# Reading an antibody interface on a Rhizobium plasmid stabilization protein

The target is a plasmid stabilization protein from Rhizobium, possibly a single domain of it. The binder is an antibody Fv, with one heavy and one light chain.

Target sequence: MTYEIRYTKDALDDLDRLYTYLVQYDLALAERAYTAVQAAISSLERLPLIHRMAKGGDPALREMVIAFGTTGYVVLYRIVSDDLLTVAAIRHQREDDYR

Starting design: VH: QVKLQQSGAEFVKAGASVKLSCKTSGYNFTLRDMHWVKQSPGQGLEWIGEIFAYDSETNYNQKFKGKATLTVDKSSSTAYMHLNSLTSEDSAVYYCTSSLVVLLSWGQGTTVTVSS VL: DIELTQSPLSLPVSLGDQASISCTSSQSVVDSNGVTYLHWYLQKPGQSPKLLIYTGSKRLSGVPDRFSGSGSGTDFTLKISRVEAADLGIYFCSQTFQLPLTFGGGTKLEIK

Computed backbone of the complex, before any changes:
């Protein structure tokens, strides 16, 4: 069984923001990071329950930590049903936990 | 190795319609915008519009609203542009190109020739 | 719409010359974080445009260091320190700061 993955507008905006930040340094780096984040999110299709529950007590809300070089990203997602999850936010590990 | 492979040249009569295709590989088609660009003989490049394959959301250059319709087929990773009511002014090379910040990967172009 | 005005429209050179191409934007293409959304392309005859310089001054991997981009806000310059035959073609600037995306009118770099 696999989960359909949907993105909130905020999550899509987060992807654009994170990519744009990296382009300031190197386009190839931005491409690699974007690909790594997308690949990690795609893994949620099969194994969405292996990641840490988010703070705040909602068992459907989970965080996935993605290692990338010496840094990383955090993906916040909600398990909506037995076959659907929604990516709610994406941040760099050194960013504020808020948008 | 991102590849954008465009459909072949089109030779059509004025008033007809044409549907151009852009088949992609080597990247996540769903999470990138696909852009279409017109290059007229002796003129520069004009942006026609974009489509986000995830939800098929489109944005059109006002100049091309009503002329161009952008669609995608996610299962084949292919973007399409339909041009209607062709005139000689539509004779051009049409490119598909994908990116997030900059138009990095371009197709080889499709020449459309409209005869009166 | 952001208009991009290139000059010159035609730039005849001898091989080995320095070339300079200007692109002026009708408004700033720099965001609040300092990211410049102005890019440079070379289109050789029969080919699609190829990216050379992105975000104002960054060279795409594989582009020779004789190409340099500079500028700020609205005024941008592409320089070629020693023109080679492979550099001939039409140069375009483009902006991806806002929709509609727009391009400069092009500068044809050709042999005298």
């Amino acid at each position: 069984m696999t989960y359909e993955i949907r993105y909130t507008k905020d999550a899509l905006d987060d992807l654009d923001r994170l990519y744009t930040y990296l382009v300031q340094y190197d386009l190839a780096l931005a491409e690699r990071a974007y690909t790594a984040v997308q690949a990690a999110i795609s893994s949620l299709e099969r194994l969405p329950l292996i990641h840490r529950m988010a703070k705040g007590g909602d068992p459907a809300l989970r965080e996935m930590v993605i290692a990338f070089g010496t840094t990383g990203y955090v993906v916040l997602y909600r398990i909506v049903s037995d076959d659907l999850l929604t990516v709610a936010a994406i941040r760099h590990q050194r960013e504020d936990d808020y948008r | 190795q991102v590849k954008l492979q465009q459909s072949g040249a089109e030779f059509v009569k004025a008033g007809a319609s044409v549907k151009l295709s852009c088949k992609t590989s080597g990247y996540n088609f769903t999470l990138r915008d696909m852009h279409w660009v017109k290059q007229s003989p002796g003129q520069g490049l004009e942006w026609i519009g974009e489509i986000f394959a995830y939800d098929s959301e489109t944005n059109y250059n006002q100049k091309f609203k009503g002329k161009a319709t952008l669609t995608v087929d996610k299962s084949s990773s292919t973007a399409y542009m339909h041009l209607n009511s062709l005139t000689s002014e539509d004779s051009a090379v049409y490119y598909c190109t994908s990116s997030l910040v900059v138009l990095l990967s371009w197709g080889q172009g499709t020449t459309v020739t409209v005869s009166s | 719409d952001i208009e991009l005005t290139q000059s010159p429209l035609s730039l005849p050179v001898s091989l080995g010359d320095q070339a300079s191409i200007s692109c002026t934007s009708s408004q700033s293409v720099v965001d609040s974080n300092g990211v410049t959304y102005l890019h440079w392309y070379l289109q050789k005859p029969g080919q699609s445009p190829k990216l050379l310089i992105y975000t104002g001054s960054k060279r795409l991997s594989g582009v020779p260091d004789r190409f340099s981009g500079s500028g700020s806000g609205t005024d941008f310059t592409l320089k070629i320190s020693r023109v080679e035959a492979a550099d001939l073609g039409i140069y375009f600037c483009s902006q991806t700061f806002q929709l509609p995306l727009t391009f400069g009118g092009g500068t044809k770099l050709e042999i005298k």

Residues are numbered sequentially along each chain, not by an antibody convention. No experiment stands behind these structures or binding outcomes; all are predictions.

The starting design sits on a mostly helical surface. In CDR-H1, heavy N28 touches target Q38, while heavy L31 lies against target Y7 and Q38 and hydrogen-bonds through its backbone to target Y34. Heavy R32 forms a salt bridge with target E31. In CDR-H2, heavy F52 and Y54 meet target L12, and heavy Y54 also rests on the strand residue Y7, hydrogen-bonding to its backbone.

CDR-H3 is hydrophobic: heavy L100 contacts target Y19 and Y34, heavy V101 covers target Y19, T20 and V23, and heavy V102 and L104 meet target L27. Light V35 touches target T20 and Q24. Light Y54, a framework residue, lies across target V23 and L27 and hydrogen-bonds to the L27 backbone.

Each new design mutates the working design, meaning the best so far, and is compared with it.

## 1. Heavy Y54S, heavy V102T and light L60F

Predicted affinity following heavy Y54S, heavy V102T and light L60F turns out far lower. The variant cannot be placed reliably on the target, so only the old contacts can guide us. Serine keeps a hydroxyl but probably cannot reach the target Y7 backbone or cover L12 as heavy Y54 does. Threonine at heavy 102 brings a polar group beside the hydrophobic target L27, and phenylalanine enlarges light 60, a CDR-L2 position that only grazes that leucine. Any of these could contribute. We keep the starting design.

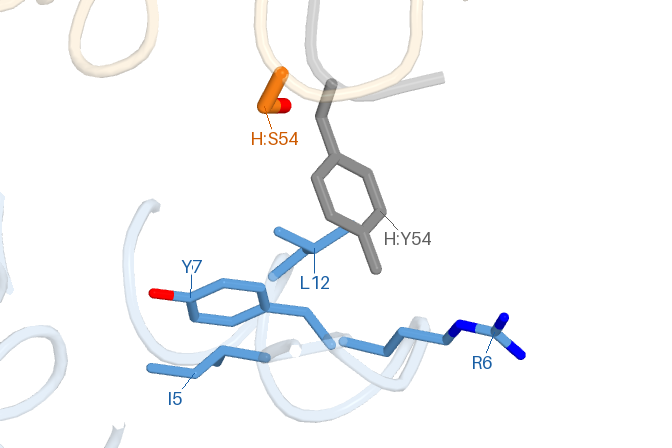
Heavy Y54S, laid onto the earlier pose near target R6, Y7 and L12, with the old side chain gray, the new one orange and target residues blue. These views use one predicted model apiece and draw its polar contacts as dashes; a bond that most other predictions lack is treated as absent in the text.

## 2. Heavy L31D and light Y37Q

If the binder is mutated by heavy L31D and light Y37Q, it is expected to bind much less strongly. No dependable binding mode emerges. Heavy L31 sits against target Y7 and Q38, where aspartate would offer less nonpolar surface and a charge that is costly to shield from water. Light Y37, in CDR-L1, only brushes target T20, making the heavy mutation the likelier cause. Neither is kept.

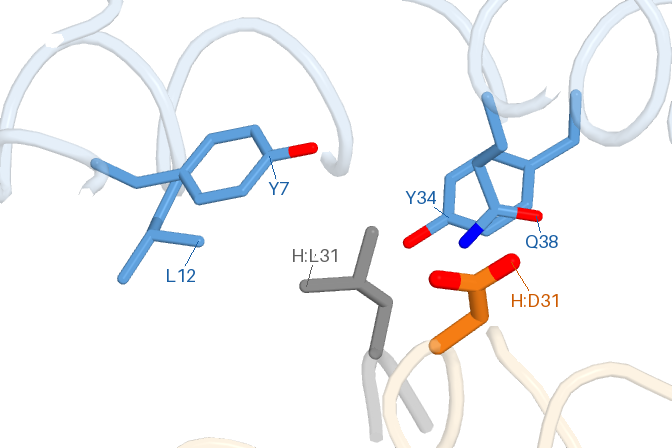
Heavy L31D, laid onto the earlier pose among target Y7, L12, Y34 and Q38.

## 3. Light Y54R and light L60H

With light Y54R and L60H, modelled binding comes out far weaker than for the working design. The variant's position is uncertain. Light Y54 supplies both a flat face for target V23 and L27 and a hydrogen bond to the backbone. Arginine can donate hydrogen bonds, but its flexible, charged side chain seems a poor cover for this greasy patch. Histidine adds further polarity near target L27. Both are dropped.

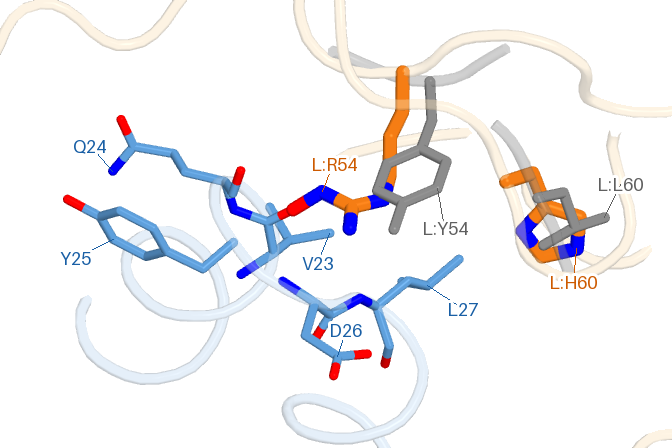
Light Y54R and L60H beside the target stretch from V23 to L27.

## 4. Heavy Y54V and light V35L

With heavy Y54V and light V35L in place, the target is predicted to be engaged far worse than by the working design. Again there is no trustworthy pose. Valine is hydrophobic, but it lacks the length and hydroxyl that heavy Y54 uses at target Y7 and L12. Light V35L is a milder change beside target T20 and Q24, and its own effect cannot be separated here. The starting design stands.

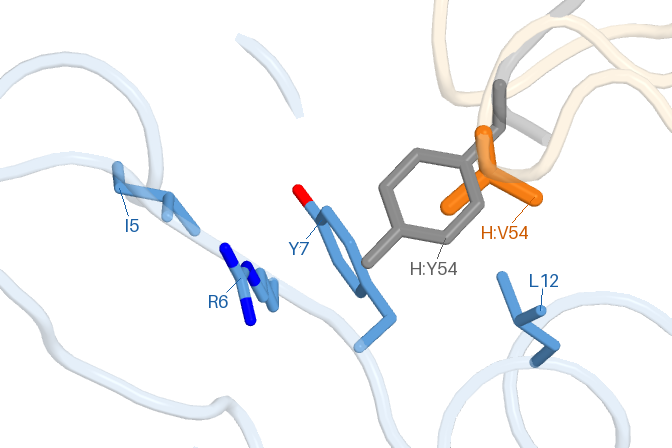
Heavy Y54V near target I5, R6, Y7 and L12.

## 5. Light Y54L and light L60Y

Computed affinity following light Y54L and L60Y turns out much lower. The complex has no well-defined arrangement. Leucine at light 54 should suit target V23 and L27 in polarity, yet it cannot supply tyrosine's hydrogen bond or broad ring. Tyrosine at light 60 adds bulk where leucine hardly meets target L27 and might crowd that edge. Neither mutation goes forward.

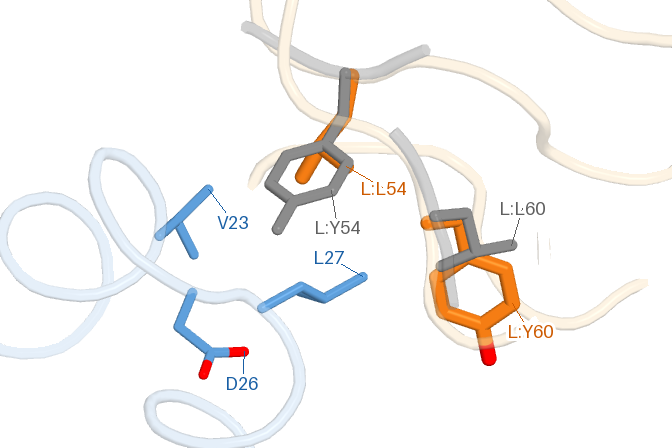
Light Y54L and L60Y with target V23, D26 and L27.

## 6. Heavy V102M and light F97L

Mutated by heavy V102M and light F97L, the binder is predicted to bind more strongly. Heavy 102 contacts target L27 both before and after. Methionine is longer and more flexible than valine and may fit around the leucine better, while staying nonpolar, unlike the threonine of design 1. Light 97, in CDR-L3, has no persistent target contact in either form, though an indirect effect is possible. The pair shares the credit, and this becomes the working design.

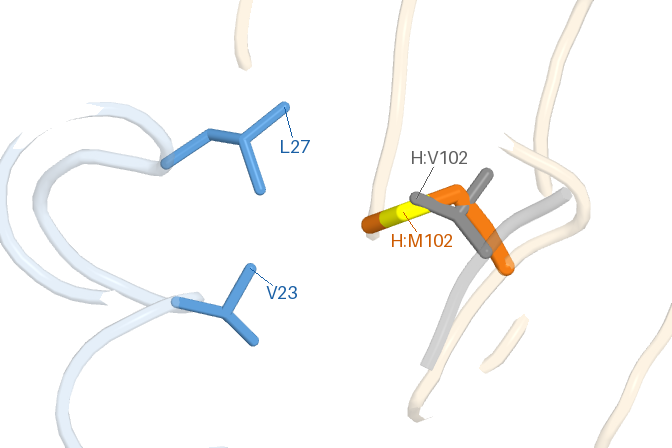
Heavy V102M beside target V23 and L27.

## 7. Heavy A53P and light V35M

With heavy A53P and light V35M, predicted binding comes out stronger than for the working design. Light M35 keeps valine's contacts with target T20 and Q24 and adds V23. An unbranched side chain may reach along this helix in a way that valine, or the leucine of design 4, cannot, although that leucine came with another mutation.

Heavy 53 stays off the target, but proline could stiffen CDR-H2 between heavy F52 and Y54. The gain comes despite the loss of a hydrogen bond from light K58 to the target Y25 backbone. Both mutations are carried forward.

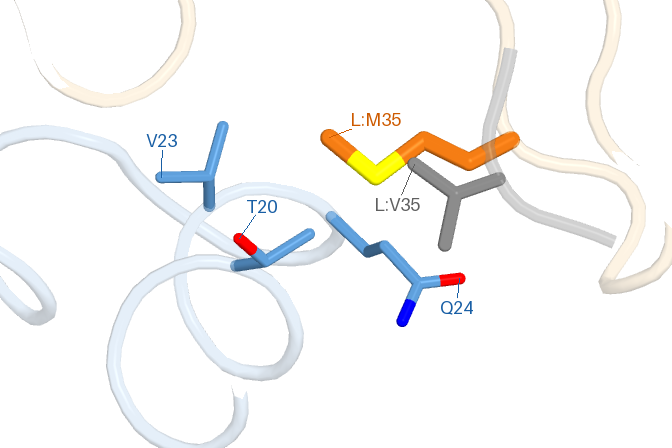
Light V35M alongside target T20, V23 and Q24.

## 8. Heavy L31Y and light K58S

With heavy L31Y and light K58S in place, modelled engagement of the target is far worse than for the working design. The variant finds no convincing placement. Tyrosine may be too large for the space that heavy L31 occupies by target Y7 and Q38. Together with design 2, this suggests a site sensitive to both size and polarity. Serine also shortens light K58, in CDR-L2, which only skims target Q24 and Y25. Both are discarded.

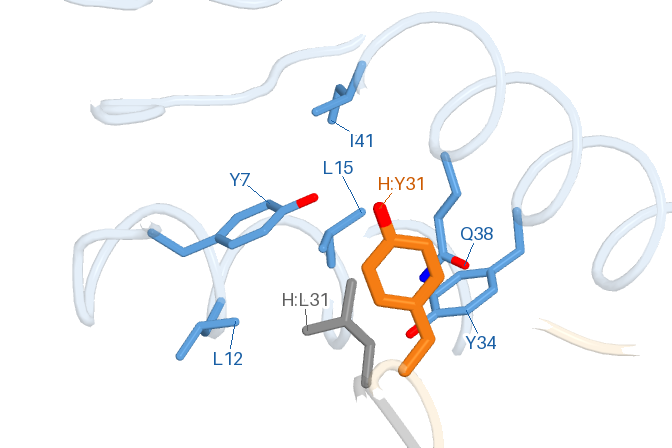
Heavy L31Y, laid onto the earlier pose among target Y7, L12, L15, Y34, Q38 and I41.

## 9. Heavy R32V and light K58F

Affinity following heavy R32V and light K58F is predicted to be far lower. No reliable pose is available to inspect, but a short, neutral valine cannot replace the salt bridge from heavy R32 to target E31. Phenylalanine at light 58 removes a second positive charge, at the margin near target Q24 and Y25. The salt bridge is the more obvious loss, and the working design stays.

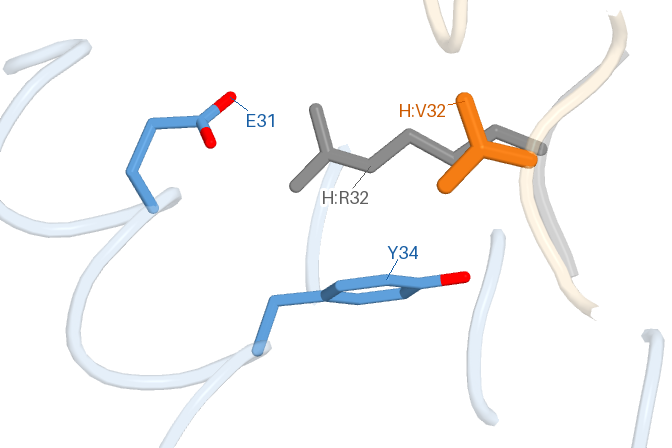
Heavy R32V near target E31 and Y34.

## 10. Heavy D33Y, light N33K and light L60A

If the binder carries heavy D33Y, light N33K and light L60A, it is expected to bind more strongly. The contacts do not explain why. Neither heavy 33, in CDR-H1, nor light 33, in CDR-L1, touches the target consistently before or after. Alanine at light 60 gives up a faint contact with target L27, and heavy L104 loses its contact with that residue too.

The mutations might adjust loop shape or charge. A small residue at light 60 may also fit better than the rings of designs 1, 3 and 5, but nothing isolates that effect. All three enter the working design.

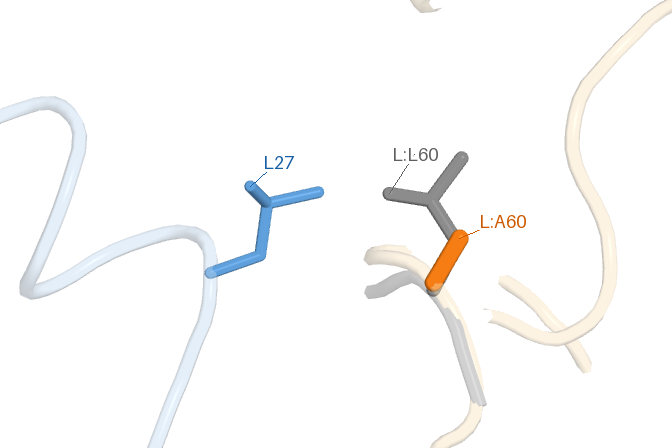
Light L60A near target L27.

## 11. Heavy R32H and heavy L100I

With heavy R32H and L100I, computed binding comes out weaker than for the working design. Heavy R32 by now rests against target Y34 as well as pairing with E31. Histidine, shorter and mostly uncharged, keeps the Y34 contact but loses the salt bridge. Isoleucine at heavy 100 still meets target Y19 and Y34, while neighbouring heavy V101 loses target V23, perhaps because the altered branching nudges the loop. Either loss could matter, and neither mutation is kept.

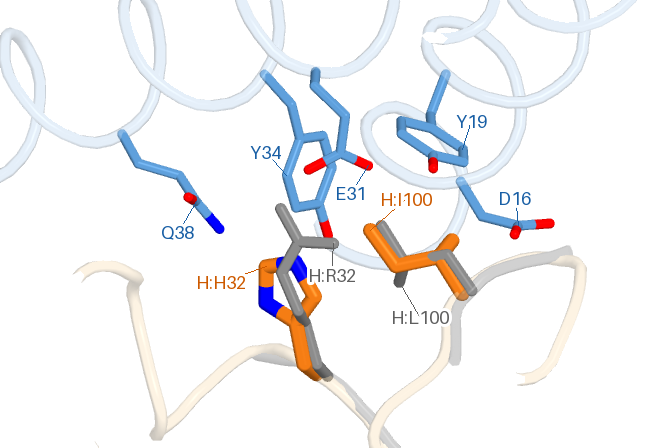
Heavy L100I and R32H with target D16, Y19, E31, Y34 and Q38.

## 12. Heavy R32Y and light Y54T

With heavy R32Y and light Y54T in place, the target is predicted to be engaged far worse. Heavy Y32 touches target Y34 but forms no salt bridge. Light T54 loses both the contact and the hydrogen bond with target L27, and scarcely reaches V23. The binder shifts, and heavy V101 also leaves target V23. Evidently a ring cannot stand in for a charge, nor a short hydroxyl for tyrosine, though their shares of the loss are unknown. The working design is unchanged.

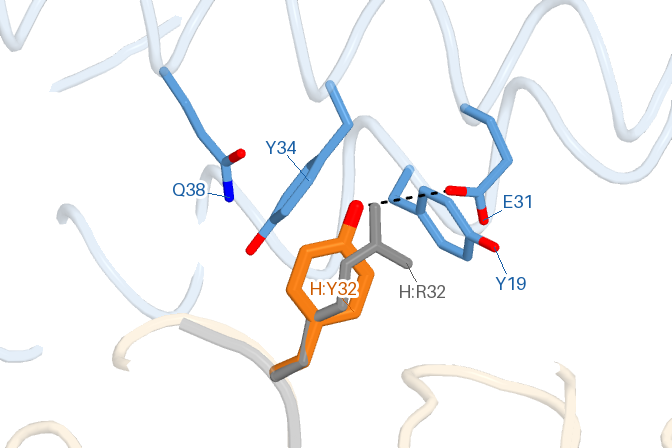
Heavy R32Y among target Y19, E31, Y34 and Q38.

## 13. Heavy Y54F and heavy L100M

Predicted affinity following heavy Y54F and L100M turns out lower. Without the hydroxyl, heavy F54 loses the hydrogen bond to the target Y7 backbone and lies against R6 and Y7, leaving L12. The hydroxyl may therefore help position the ring. The decline is smaller than in the designs with serine or valine here, consistent with the ring having value of its own, though the accompanying mutations differ.

Heavy M100 retains target Y19 and Y34, and light K58 gains a hydrogen bond to the target Q24 backbone. We keep neither mutation.

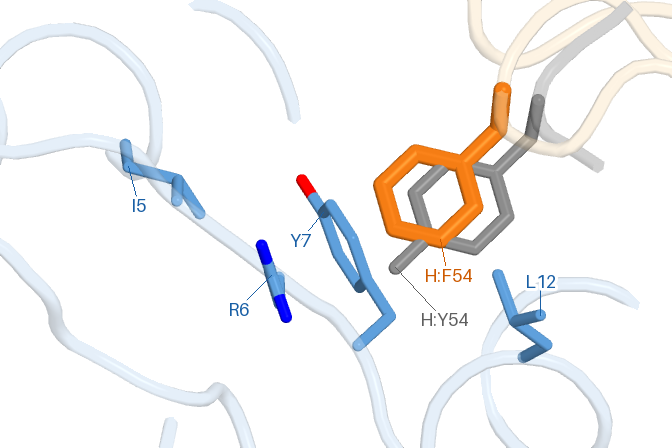
Heavy Y54F near target I5, R6, Y7 and L12.

## 14. Heavy L31D and light Y54P

Mutated by heavy L31D and light Y54P, the binder is expected to bind far less strongly. Its placement is unresolved. Aspartate again puts a charge where leucine meets target Y7 and Q38. Proline removes the ring and hydroxyl that serve target V23 and L27, and may distort the light framework. Both are set aside.

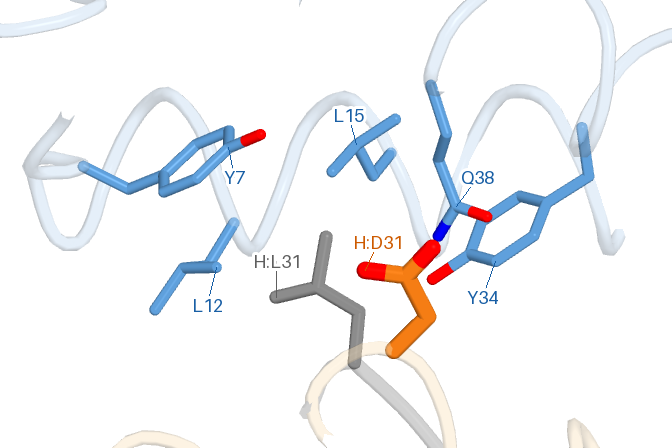
Heavy L31D, laid onto the earlier pose beside target Y7, L12, L15, Y34 and Q38.

## 15. Heavy F52L and light T55S

With heavy F52L and light T55S, modelled binding comes out weaker than for the working design. Leucine at heavy 52 no longer holds target L12, probably because it lacks phenylalanine's reach. Light 55, in CDR-L2, grazes target V23 as either threonine or serine. Light K58 again gains a hydrogen bond to the target Q24 backbone, without offsetting the loss. The working design remains.

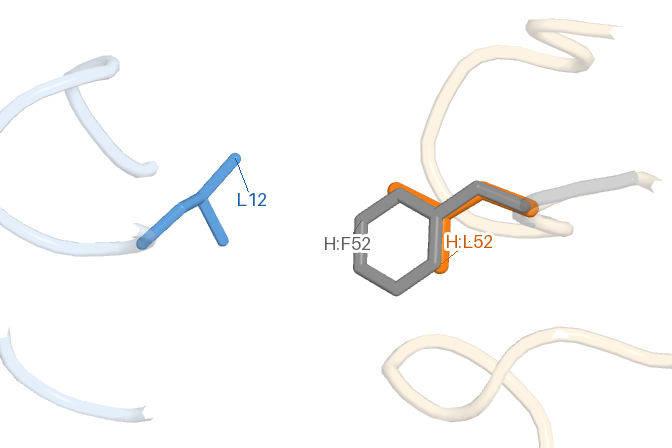
Heavy F52L beside target L12.

## 16. Heavy N28R and heavy F52L

With heavy N28R and F52L in place, predicted engagement is worse than for the working design. Heavy R28 keeps the contact with target Q38 and adds a hydrogen bond to target S42, and light K58 bonds to the target Q24 backbone. Heavy L52, however, again loses target L12. That shared loss makes F52L the likely cause here and in design 15; exposed hydrogen bonds compete with water and may repay little. Neither mutation is kept.

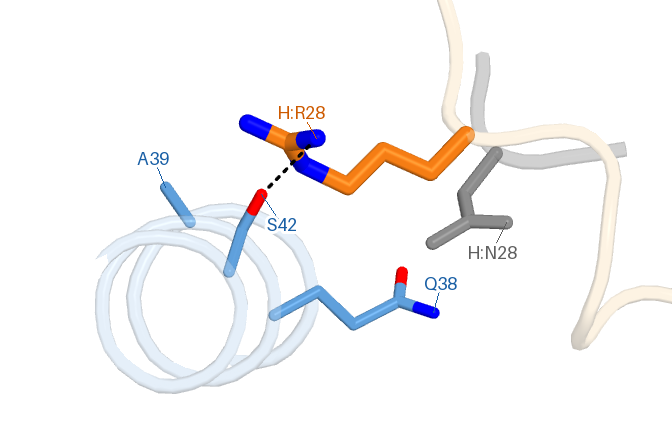
Heavy N28R near target Q38, A39 and S42.

## The final design

Design 10 is the best overall, with a confidently modelled interface and predicted binding far stronger than at the start. It carries heavy D33Y, A53P and V102M, and light N33K, V35M, L60A and F97L.

Final design: VH: QVKLQQSGAEFVKAGASVKLSCKTSGYNFTLRYMHWVKQSPGQGLEWIGEIFPYDSETNYNQKFKGKATLTVDKSSSTAYMHLNSLTSEDSAVYYCTSSLVMLLSWGQGTTVTVSS VL: DIELTQSPLSLPVSLGDQASISCTSSQSVVDSKGMTYLHWYLQKPGQSPKLLIYTGSKRASGVPDRFSGSGSGTDFTLKISRVEAADLGIYFCSQTLQLPLTFGGGTKLEIK

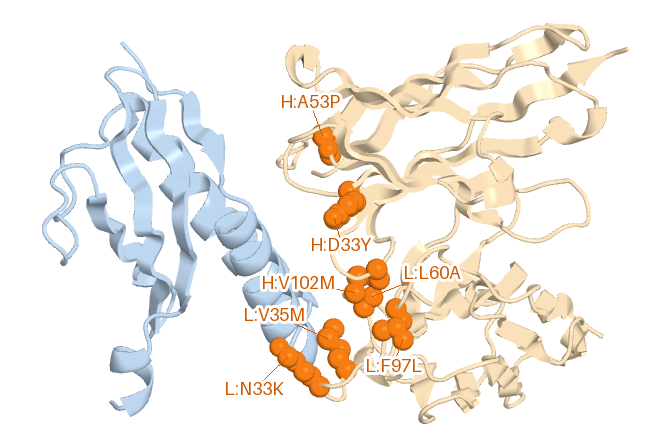
The whole final complex, with the target pale blue, the binder pale orange and side chains that differ from the start as orange spheres.

## What this target wants from a binder

The predictions favor tyrosine at both heavy 54 and light 54, each combining nonpolar contact with a hydrogen bond to the target backbone, at Y7 and L27 respectively. They favor arginine at heavy 32 for target E31, leucine at heavy 31 against target Y7 and Q38, and phenylalanine at heavy 52 to reach target L12.

Across target Y19, T20, V23, L27 and Y34, they favor nonpolar cover: heavy L100 and V101, with methionines at heavy 102 and light 35. Because mutations always come in groups, these preferences are inferences, and residues away from the target may contribute.

The predictions argue against replacing either tyrosine, removing the salt bridge, putting charge or bulk at heavy 31, or shortening heavy 52. Rings at light 60 appear only in poorer designs, and extra hydrogen bonds at the rim do not make up for losses in the central contacts.